The binder covered a largely hydrophobic surface on a bacterial Roadblock/LAMTOR2 domain-containing protein, where a helix lies beside a β-sheet. The binder's first helix ran along that helix, and its second followed the edge of the sheet toward a neighbouring loop. All structures and binding changes described here came from computation, not from experiment.

Target sequence: MSDVVSATLSRLSRVPGVRSALIVDAEAGVPVASELGEGTSGEAVAALTASLFQRTERAARDAALGELGLLQLETDEGYVVVAGGRPLLVVVIADRDAQLGLIRLETDRAVEALR

Starting binder sequence: MSEDELTPEEEEAFEALMEIMEDYYEPFMEILGSLTEEDRKRFEKSARKGIKQFILKSRRKREKQ

Backbone model:
Amino acid sequence: MSDVVSATLSRLSRVPGVRSALIVDAEAGVPVASELGEGTSGEAVAALTASLFQRTERAARDAALGELGLLQLETDEGYVVVAGGRPLLVVVIADRDAQLGLIRLETDRAVEALR
Amino acid sequence: MSEDELTPEEEEAFEALMEIMEDYYEPFMEILGSLTEEDRKRFEKSARKGIKQFILKSRRKREKQ
Repeated sequence: MSDVVSATLSRLSRVPGVRSALIVDAEAGVPVASELGEGTSGEAVAALTASLFQRTERAARDAALGELGLLQLETDEGYVVVAGGRPLLVVVIADRDAQLGLIRLETDRAVEALR
Repeated sequence: MSEDELTPEEEEAFEALMEIMEDYYEPFMEILGSLTEEDRKRFEKSARKGIKQFILKSRRKREKQ
């Protein structure tokens, strides 16, 4: 595992309110590295987020909208942030009361570092 | 007409992207352990906002060229 991947994951995991952080191979849909909270299936999350990113990226390209950068899902449990780089995706699962602005900022920095 | 109003072409893209997000609601909620109606409403609201923002950002980028 590269020093950049490890450092990026560690930084994301230490953001207050983050329960799980993953770096996912966007094409293969598998975790490259992760720091998982209790009850989180890294394999399931990786497969689902890669699938969503691939379909959404293809649709955006077909509509001439440019690159897909970030998807955010809101639930009663919190937030799921999926940020697209190629070849890697950054996935953050955070508590409902987490600082979403900080999470988005750190996620964007992670994507750039892994580019 | 406001600058936030989508053109017909943009509306088509919005609907296509929204359809994809709707396909992933249930799988994501099963992973997260949450399947209430309130979760669905929040998910849809977040998806609509995010997709619209993405489309409008793409428009602004094209207009600067």

Each variant was made by mutating the working design, meaning the best binder up to that point, and was compared with it.

## Variant 1: Arg42Val

In the binder's second helix, Arg42 formed a salt bridge with target Asp76 but also lay against the positively charged target Arg96. With Arg42Val, the binder was predicted to grip the target more tightly, and this became the working design. Valine packed against target Glu74, Thr75 and Asp76. Relief of the repulsion, together with compact packing, probably outweighed the lost salt bridge.

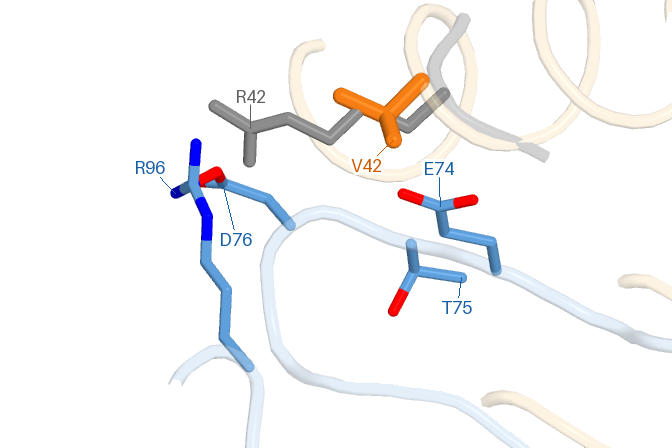
Arg42Val near target Glu74, Thr75, Asp76 and Arg96, with the old side chain gray, the new one orange and target residues blue. Only one of the repeated predictions is pictured each time, with dashes for its possible hydrogen bonds; the text counts only contacts that most of the models share.

## Variant 2: Asp4Asn

Asp4, in the binder's N-terminal loop, had no lasting contact with the target. Following Asp4Asn, predicted binding was essentially unaltered, and the mutation was not kept. Asparagine also stayed off the interface, where a charge presumably mattered little.

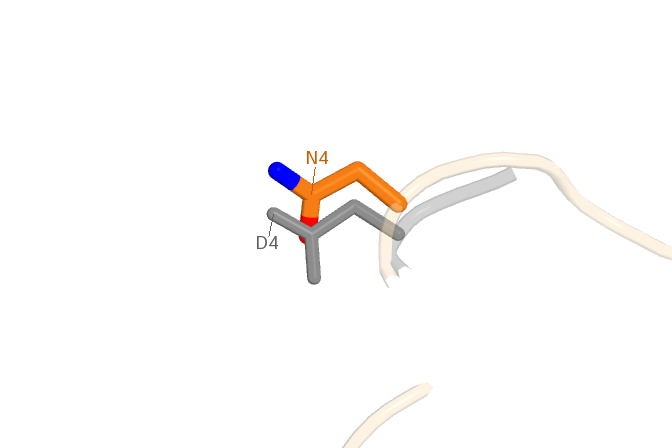
Asp4Asn, with no target residue near enough to draw.

## Variant 3: Asp23Glu

Asp23, in the binder's first helix, formed a salt bridge with target Arg55. There was reason to expect that Asp23Glu made binding neither stronger nor weaker, so aspartate stayed. Glutamate kept the bridge, and its extra length apparently added nothing.

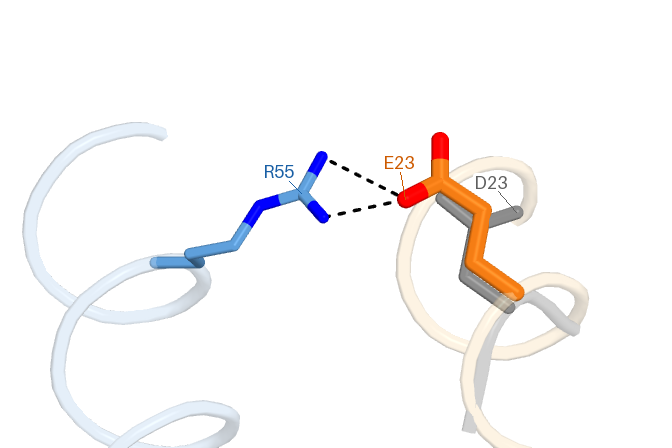
Asp23Glu beside target Arg55.

## Variant 4: Phe28Tyr

Phe28 reached from the binder's first helix into a pocket of target Leu48, Thr49, Leu52, Leu73 and Val80. With Phe28Tyr, the complex was predicted to form less readily. Tyrosine picked up target Thr75 but lost Thr49 and Leu52. Its hydroxyl probably fitted poorly in this greasy space and displaced the ring.

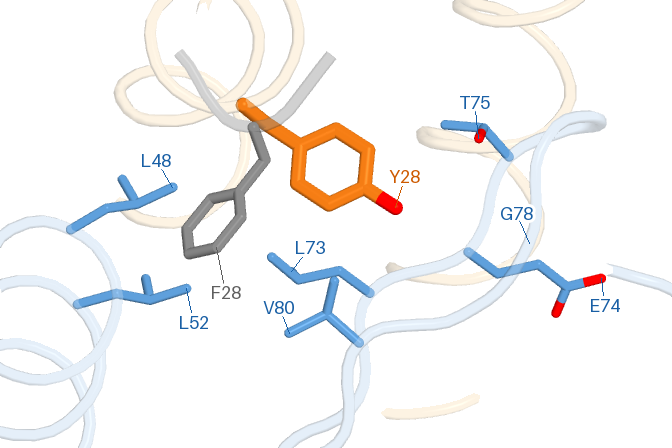
Phe28Tyr among target Leu48, Leu52, Leu73, Thr75 and Val80.

## Variant 5: Ile20Met

Ile20, in the binder's first helix, rested on target Arg55. Adding Ile20Met was expected to make binding much weaker. Methionine touched target Arg55 and Thr56, while the distant backbone hydrogen bond between binder Phe43 and target Glu74 disappeared. The longer side chain may have shifted the binder, though the local contacts did not explain so large a loss.

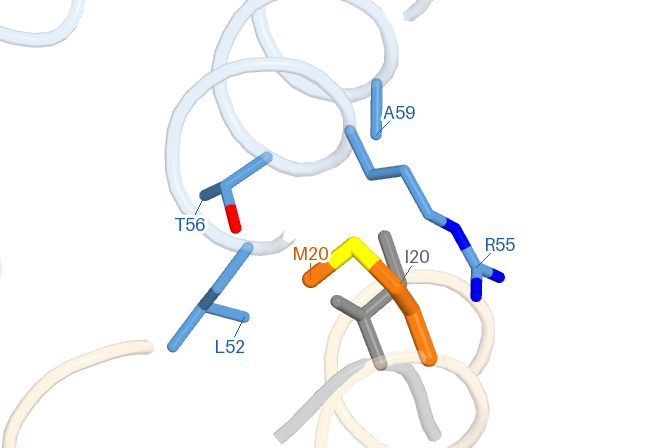
Ile20Met near target Leu52, Arg55, Thr56 and Ala59.

## Variant 6: Met21Gln

Met21, in the working design's first helix, lay against target Leu73. Modelled engagement of the target by the Met21Gln variant remained about the same, and methionine was retained. Glutamine only grazed target Leu71 and Leu73, suggesting that methionine's hydrophobic contact was dispensable.

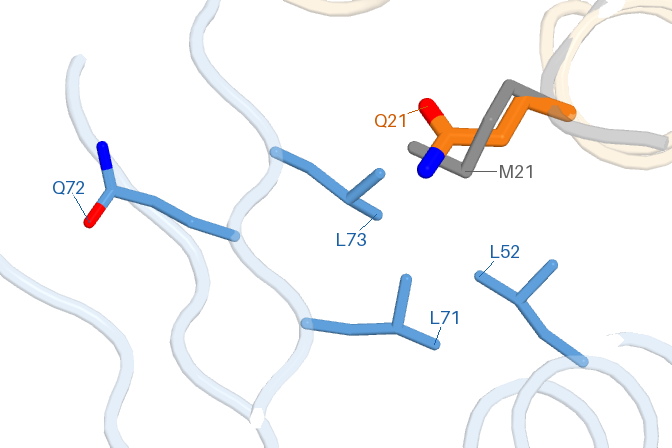
Met21Gln near target Leu52, Leu71, Gln72 and Leu73.

## Variant 7: Phe28Leu/Leu32Ile/Leu35Val

Binder Phe28 filled the pocket between the target's helix and sheet, Leu32 touched target Val80, and the binder's loop residue Leu35 had no steady partner. Once all three were mutated, the predicted grip was looser. Binder Leu28 retained only target Leu48 and Leu73, Ile32 still met Val80, and Val35 remained free. An underfilled pocket was a plausible cause, but this variant could not separate the mutations.

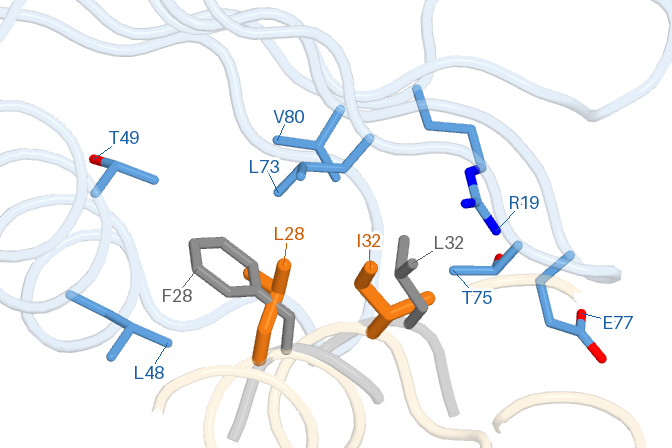
Phe28Leu and Leu32Ile near target Leu48, Thr49, Leu73 and Val80.

## Variant 8: Asp23Leu

This mutation replaced the binder aspartate that paired with target Arg55. Following Asp23Leu, computed binding was about the same, and the working design stood. Leucine scarcely reached the arginine, so the salt bridge seemed to contribute little, perhaps because water competed for the charges.

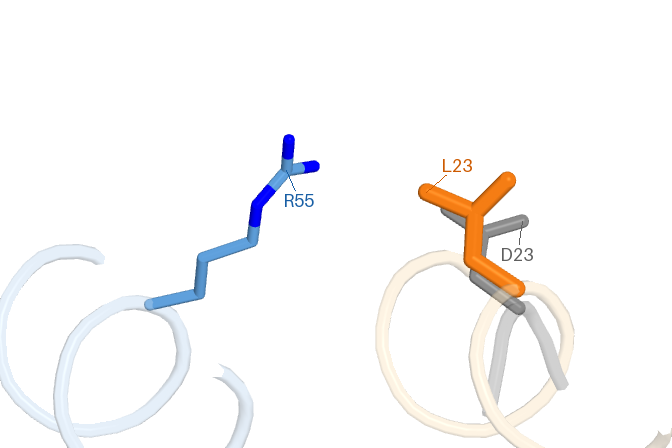
Asp23Leu beside target Arg55.

## Variant 9: Pro27Asp/Phe43Met/Ser58Ala

Pro27, in the binder's first helix, touched target Leu48. In its second helix, Phe43 packed on target Leu73 and Thr75 and shared a backbone hydrogen bond with Glu74, while Ser58 touched target Leu65 and hydrogen-bonded to its backbone. There was reason to expect stronger binding from the three mutations together, and all entered the working design.

The new residues kept those contacts, apart from the serine's hydrogen bond. Binder Leu17, Met21 and Ile31 also gained contact with target Thr56, Leu52 and Ile93, respectively. Removing a mid-helix proline or placing a flexible methionine on the sheet may have improved the seating, but no mutation could be credited from this comparison alone.

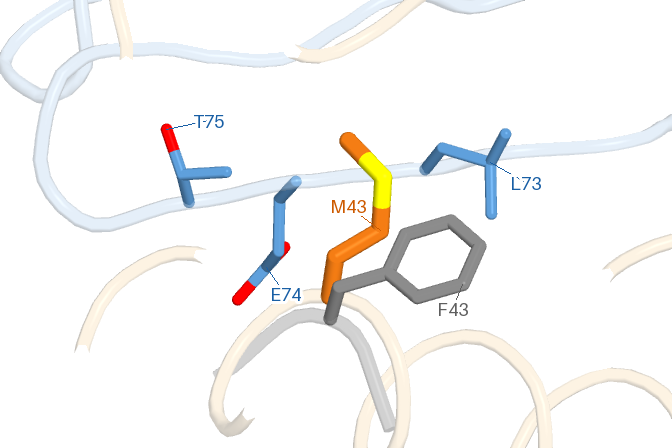
Phe43Met against target Leu73, Glu74 and Thr75.

## Variant 10: Gly33Asp/Glu38Tyr/Phe54Gly

Gly33, in the binder's connecting loop, brushed target Glu77. In the binder's second helix, Glu38 had no steady contact, and Phe54 covered target Ala60, Leu65, Glu67 and Leu68. With these mutations, the complex was predicted to form far less readily. No reliable bound arrangement emerged, so new contacts could not be read. Losing the aromatic ring, weakening the helix with glycine and placing an acid near target Glu77 could each have contributed.

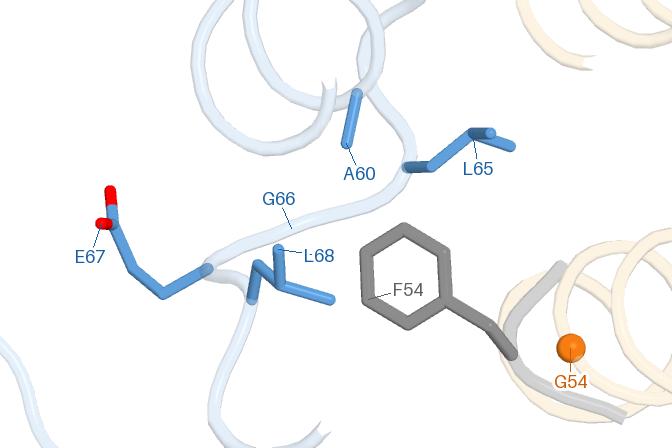
Phe54Gly near target Ala60, Leu65, Glu67 and Leu68.

## Variant 11: Met43Phe

Binder Met43 lay on target Leu73 and Thr75, with its backbone bonded to Glu74. Adding the reversion Met43Phe was expected to make binding weaker. Phenylalanine kept only the Leu73 contact. This isolated a benefit of methionine in the working design, probably because a flexible chain accommodated the sheet's edge better than a rigid ring.

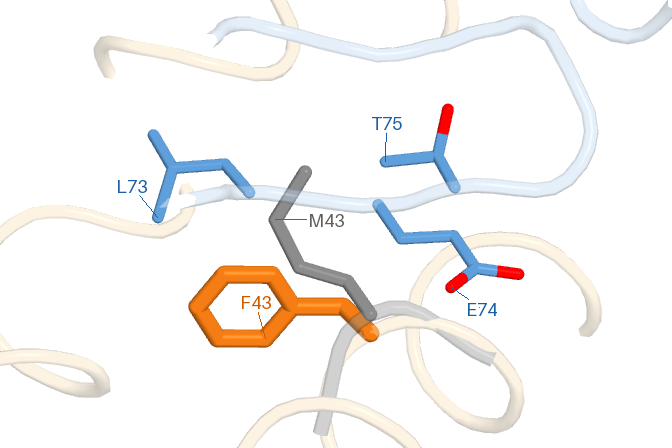
Met43Phe against target Leu73, Glu74 and Thr75.

## Variant 12: Asp27Ile

Binder Asp27 rested against target Leu48. Predicted engagement by the Asp27Ile variant waned. Isoleucine touched the same leucine, while binder Leu17 lost target Thr56. The contacts offered no clear explanation, but a hydrophobic neighbour evidently did not guarantee that a greasier residue would help.

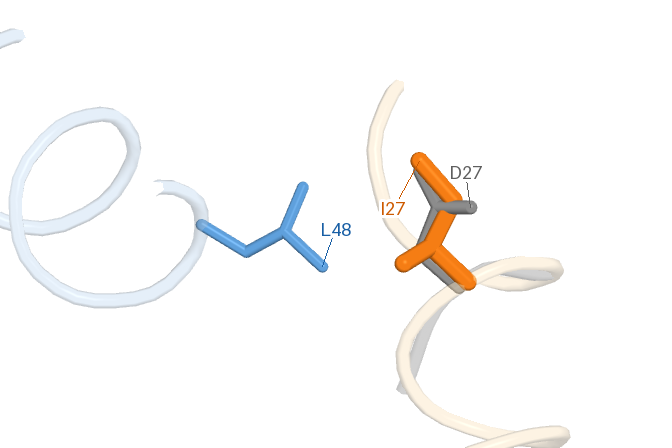
Asp27Ile beside target Leu48.

## Variant 13: Leu32Phe

At the end of the binder's first helix, Leu32 packed on target Gly78, Tyr79 and Val80, and its backbone hydrogen-bonded to target Arg19. Once Leu32Phe was made, the binder was predicted to hold on more loosely. The ring touched more of the target, including Thr75, Glu77 and Ile93, but the Arg19 hydrogen bond vanished, as did the one from binder Ser34 to target Thr75. The extra bulk probably disturbed the adjoining loop.

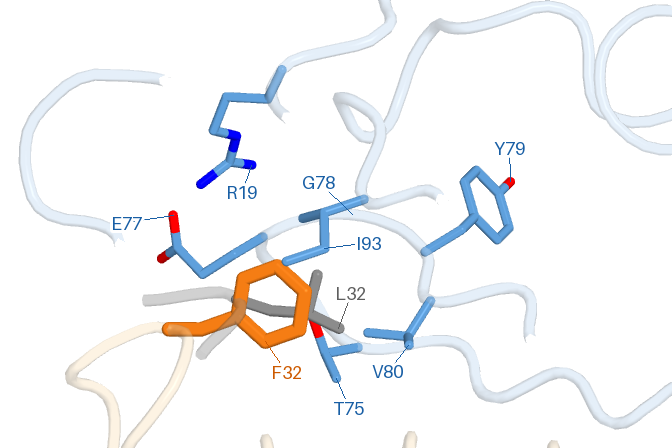
Leu32Phe among target Arg19, Thr75, Gly78, Tyr79, Val80 and Ile93.

## Variant 14: Met29Tyr

Met29, in the binder's first helix, made only glancing contact with target Thr75. Following Met29Tyr, modelled binding was reduced. Tyrosine packed more fully on that threonine, but binder Ile31 lost target Ile93 and binder Leu32 lost its bond to target Arg19. Accommodating the ring may have moved the helix end.

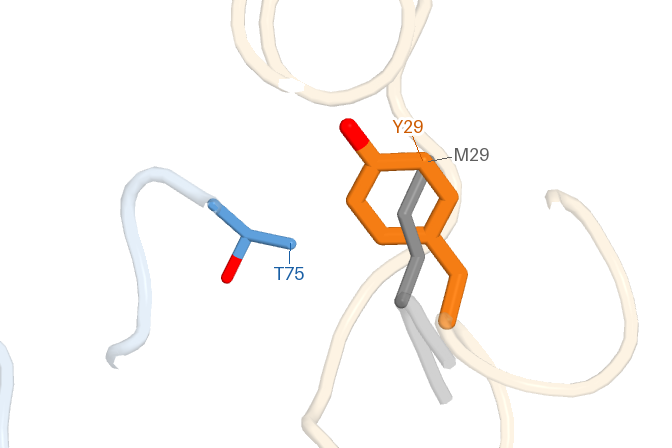
Met29Tyr beside target Thr75.

## Variant 15: Ser34Glu

Ser34, in the binder's connecting loop, touched and hydrogen-bonded to target Thr75. There was reason to expect that Ser34Glu made binding weaker. Glutamate found no steady partner. It was probably too long to replace serine's bond, and its charge may have been unwelcome near target Asp76 and Glu77.

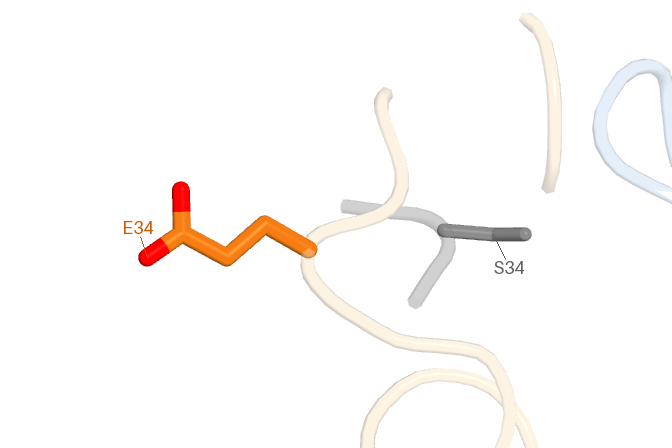
Ser34Glu, with the old binder overlaid on the new pose and no target residue close enough to draw.

## Variant 16: Met21Lys

Binder Met21 now lay against target Leu52 and Leu73. With Met21Lys, the complex was predicted to form more readily, and this became the working design. Lysine kept the Leu73 contact and hydrogen-bonded to the backbone of target Gln72, while binder Ser46 gained a hydrogen bond to target Glu74. Lysine's long hydrocarbon stem probably let it pack while reaching a backbone oxygen, a combination the shorter glutamine had not achieved.

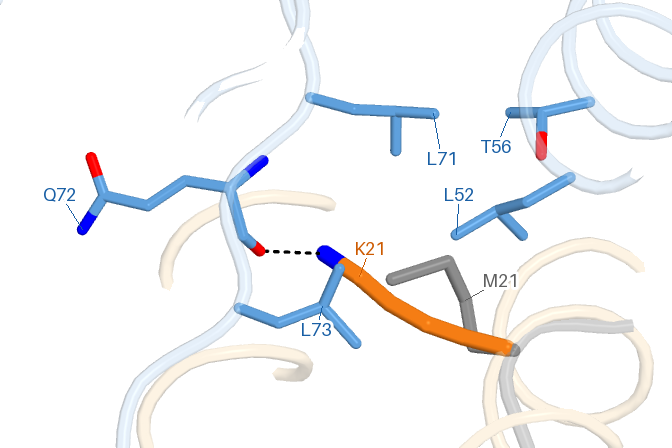
Met21Lys near target Leu52, Leu71, Gln72 and Leu73.

## Variant 17: Ile31Asn

Ile31, late in the binder's first helix, packed against target Val45 and Ile93. Adding Ile31Asn was expected to make binding much weaker. Asparagine merely skimmed target Gly39, Ser41, Ala44 and Leu48, and binder Leu32 lost its hold on target Arg19, Thr75 and Gly78. A polar side chain apparently could not anchor the helix on this hydrophobic patch.

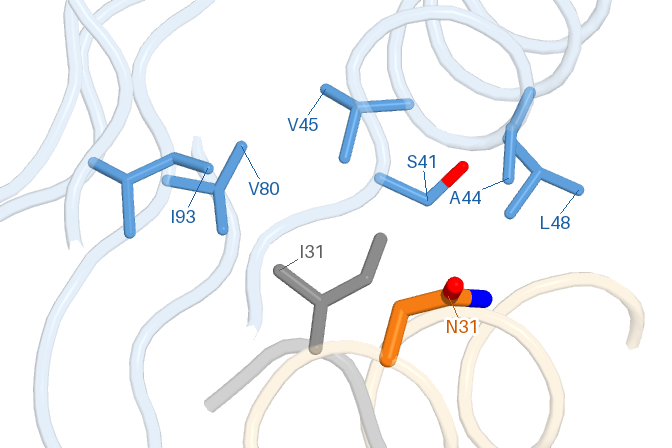
Ile31Asn near target Ser41, Ala44, Val45, Leu48 and Ile93.

## Variant 18: Phe28Leu

Binder Phe28 still contacted target Leu48, Thr49, Leu52, Leu73 and Val80. Predicted engagement waned with Phe28Leu alone. As in variant 7, leucine reached only target Leu48 and Leu73. With leucine apparently too small and tyrosine too long or polar, the pocket seemed closely matched to phenylalanine.

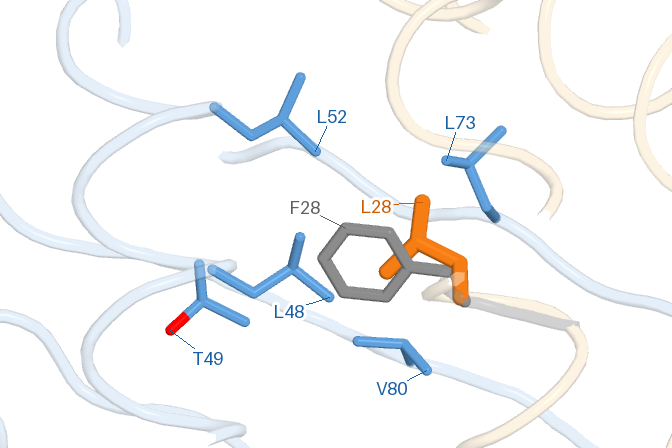
Phe28Leu among target Leu48, Thr49, Leu52, Leu73 and Val80.

## Variant 19: Lys21Leu/Tyr24Trp/Met29Thr

In the binder's first helix, Lys21 bonded to the target's Gln72 backbone and touched Leu73, and Met29 brushed target Thr75. Binder Tyr24 lay along target Leu48, Ser51, Leu52 and Arg55, hydrogen-bonding to Ser51. Once all three were mutated, the predicted grip was far looser.

Binder Leu21 touched only target Leu52, and Thr29 had no steady contact. Binder Trp24 hydrogen-bonded to the target's Leu48 backbone and packed on Leu48, Leu52 and Leu73, while binder Phe28 lost target Leu48, Thr49 and Leu52. Tryptophan may have crowded out the phenylalanine, although the mutations' separate effects remained unknown.

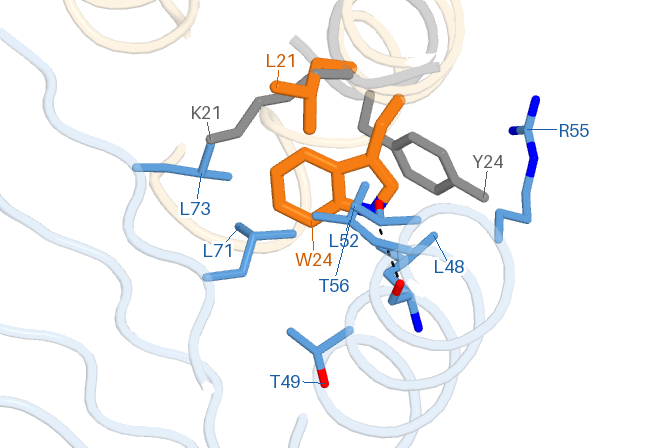
Tyr24Trp and Lys21Leu near target Leu48, Leu52, Arg55 and Leu73.

## The final design

The best design overall was variant 16, carrying Met21Lys/Pro27Asp/Arg42Val/Phe43Met/Ser58Ala. It was predicted to bind far better than the starting binder, with a confidently modelled interface.

Final binder sequence: MSEDELTPEEEEAFEALMEIKEDYYEDFMEILGSLTEEDRKVMEKSARKGIKQFILKARRKREKQ

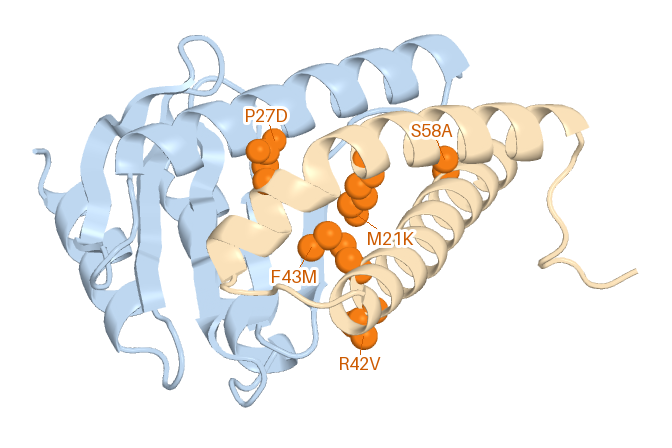
The final complex, with the target pale blue, the binder pale orange and side chains that differ from the start as orange spheres.

## What this target wanted from a binder

The predictions favored a closely fitted hydrophobic core on the binder's first helix: Phe28 between the target's helix and sheet, Ile31 on target Val45 and Ile93, leucine-sized packing at position 32, and Ile20 against target Arg55. Binder Tyr24 and Phe54 also made broad contacts, but were changed only alongside other residues, so their individual importance was less certain.

Along the target's Gln72 to Glu77 stretch, the predictions favored a long hydrogen-bond donor at binder position 21 (lysine), a small hydroxyl at 34 (serine), a compact uncharged residue at 42 (valine) and a flexible hydrophobe at 43 (methionine). Binder positions 4 and 23 were tolerant, and aspartate outperformed isoleucine at 27.

The changes to avoid, by these predictions, were shrinking Phe28, adding polarity at binder positions 28 or 31, lengthening Ile20, placing aromatic rings at 29, 32 or 43, and putting glutamate at 34 or arginine at 42. Touching more of the target was no gain when it came with the loss of existing packing and hydrogen bonds.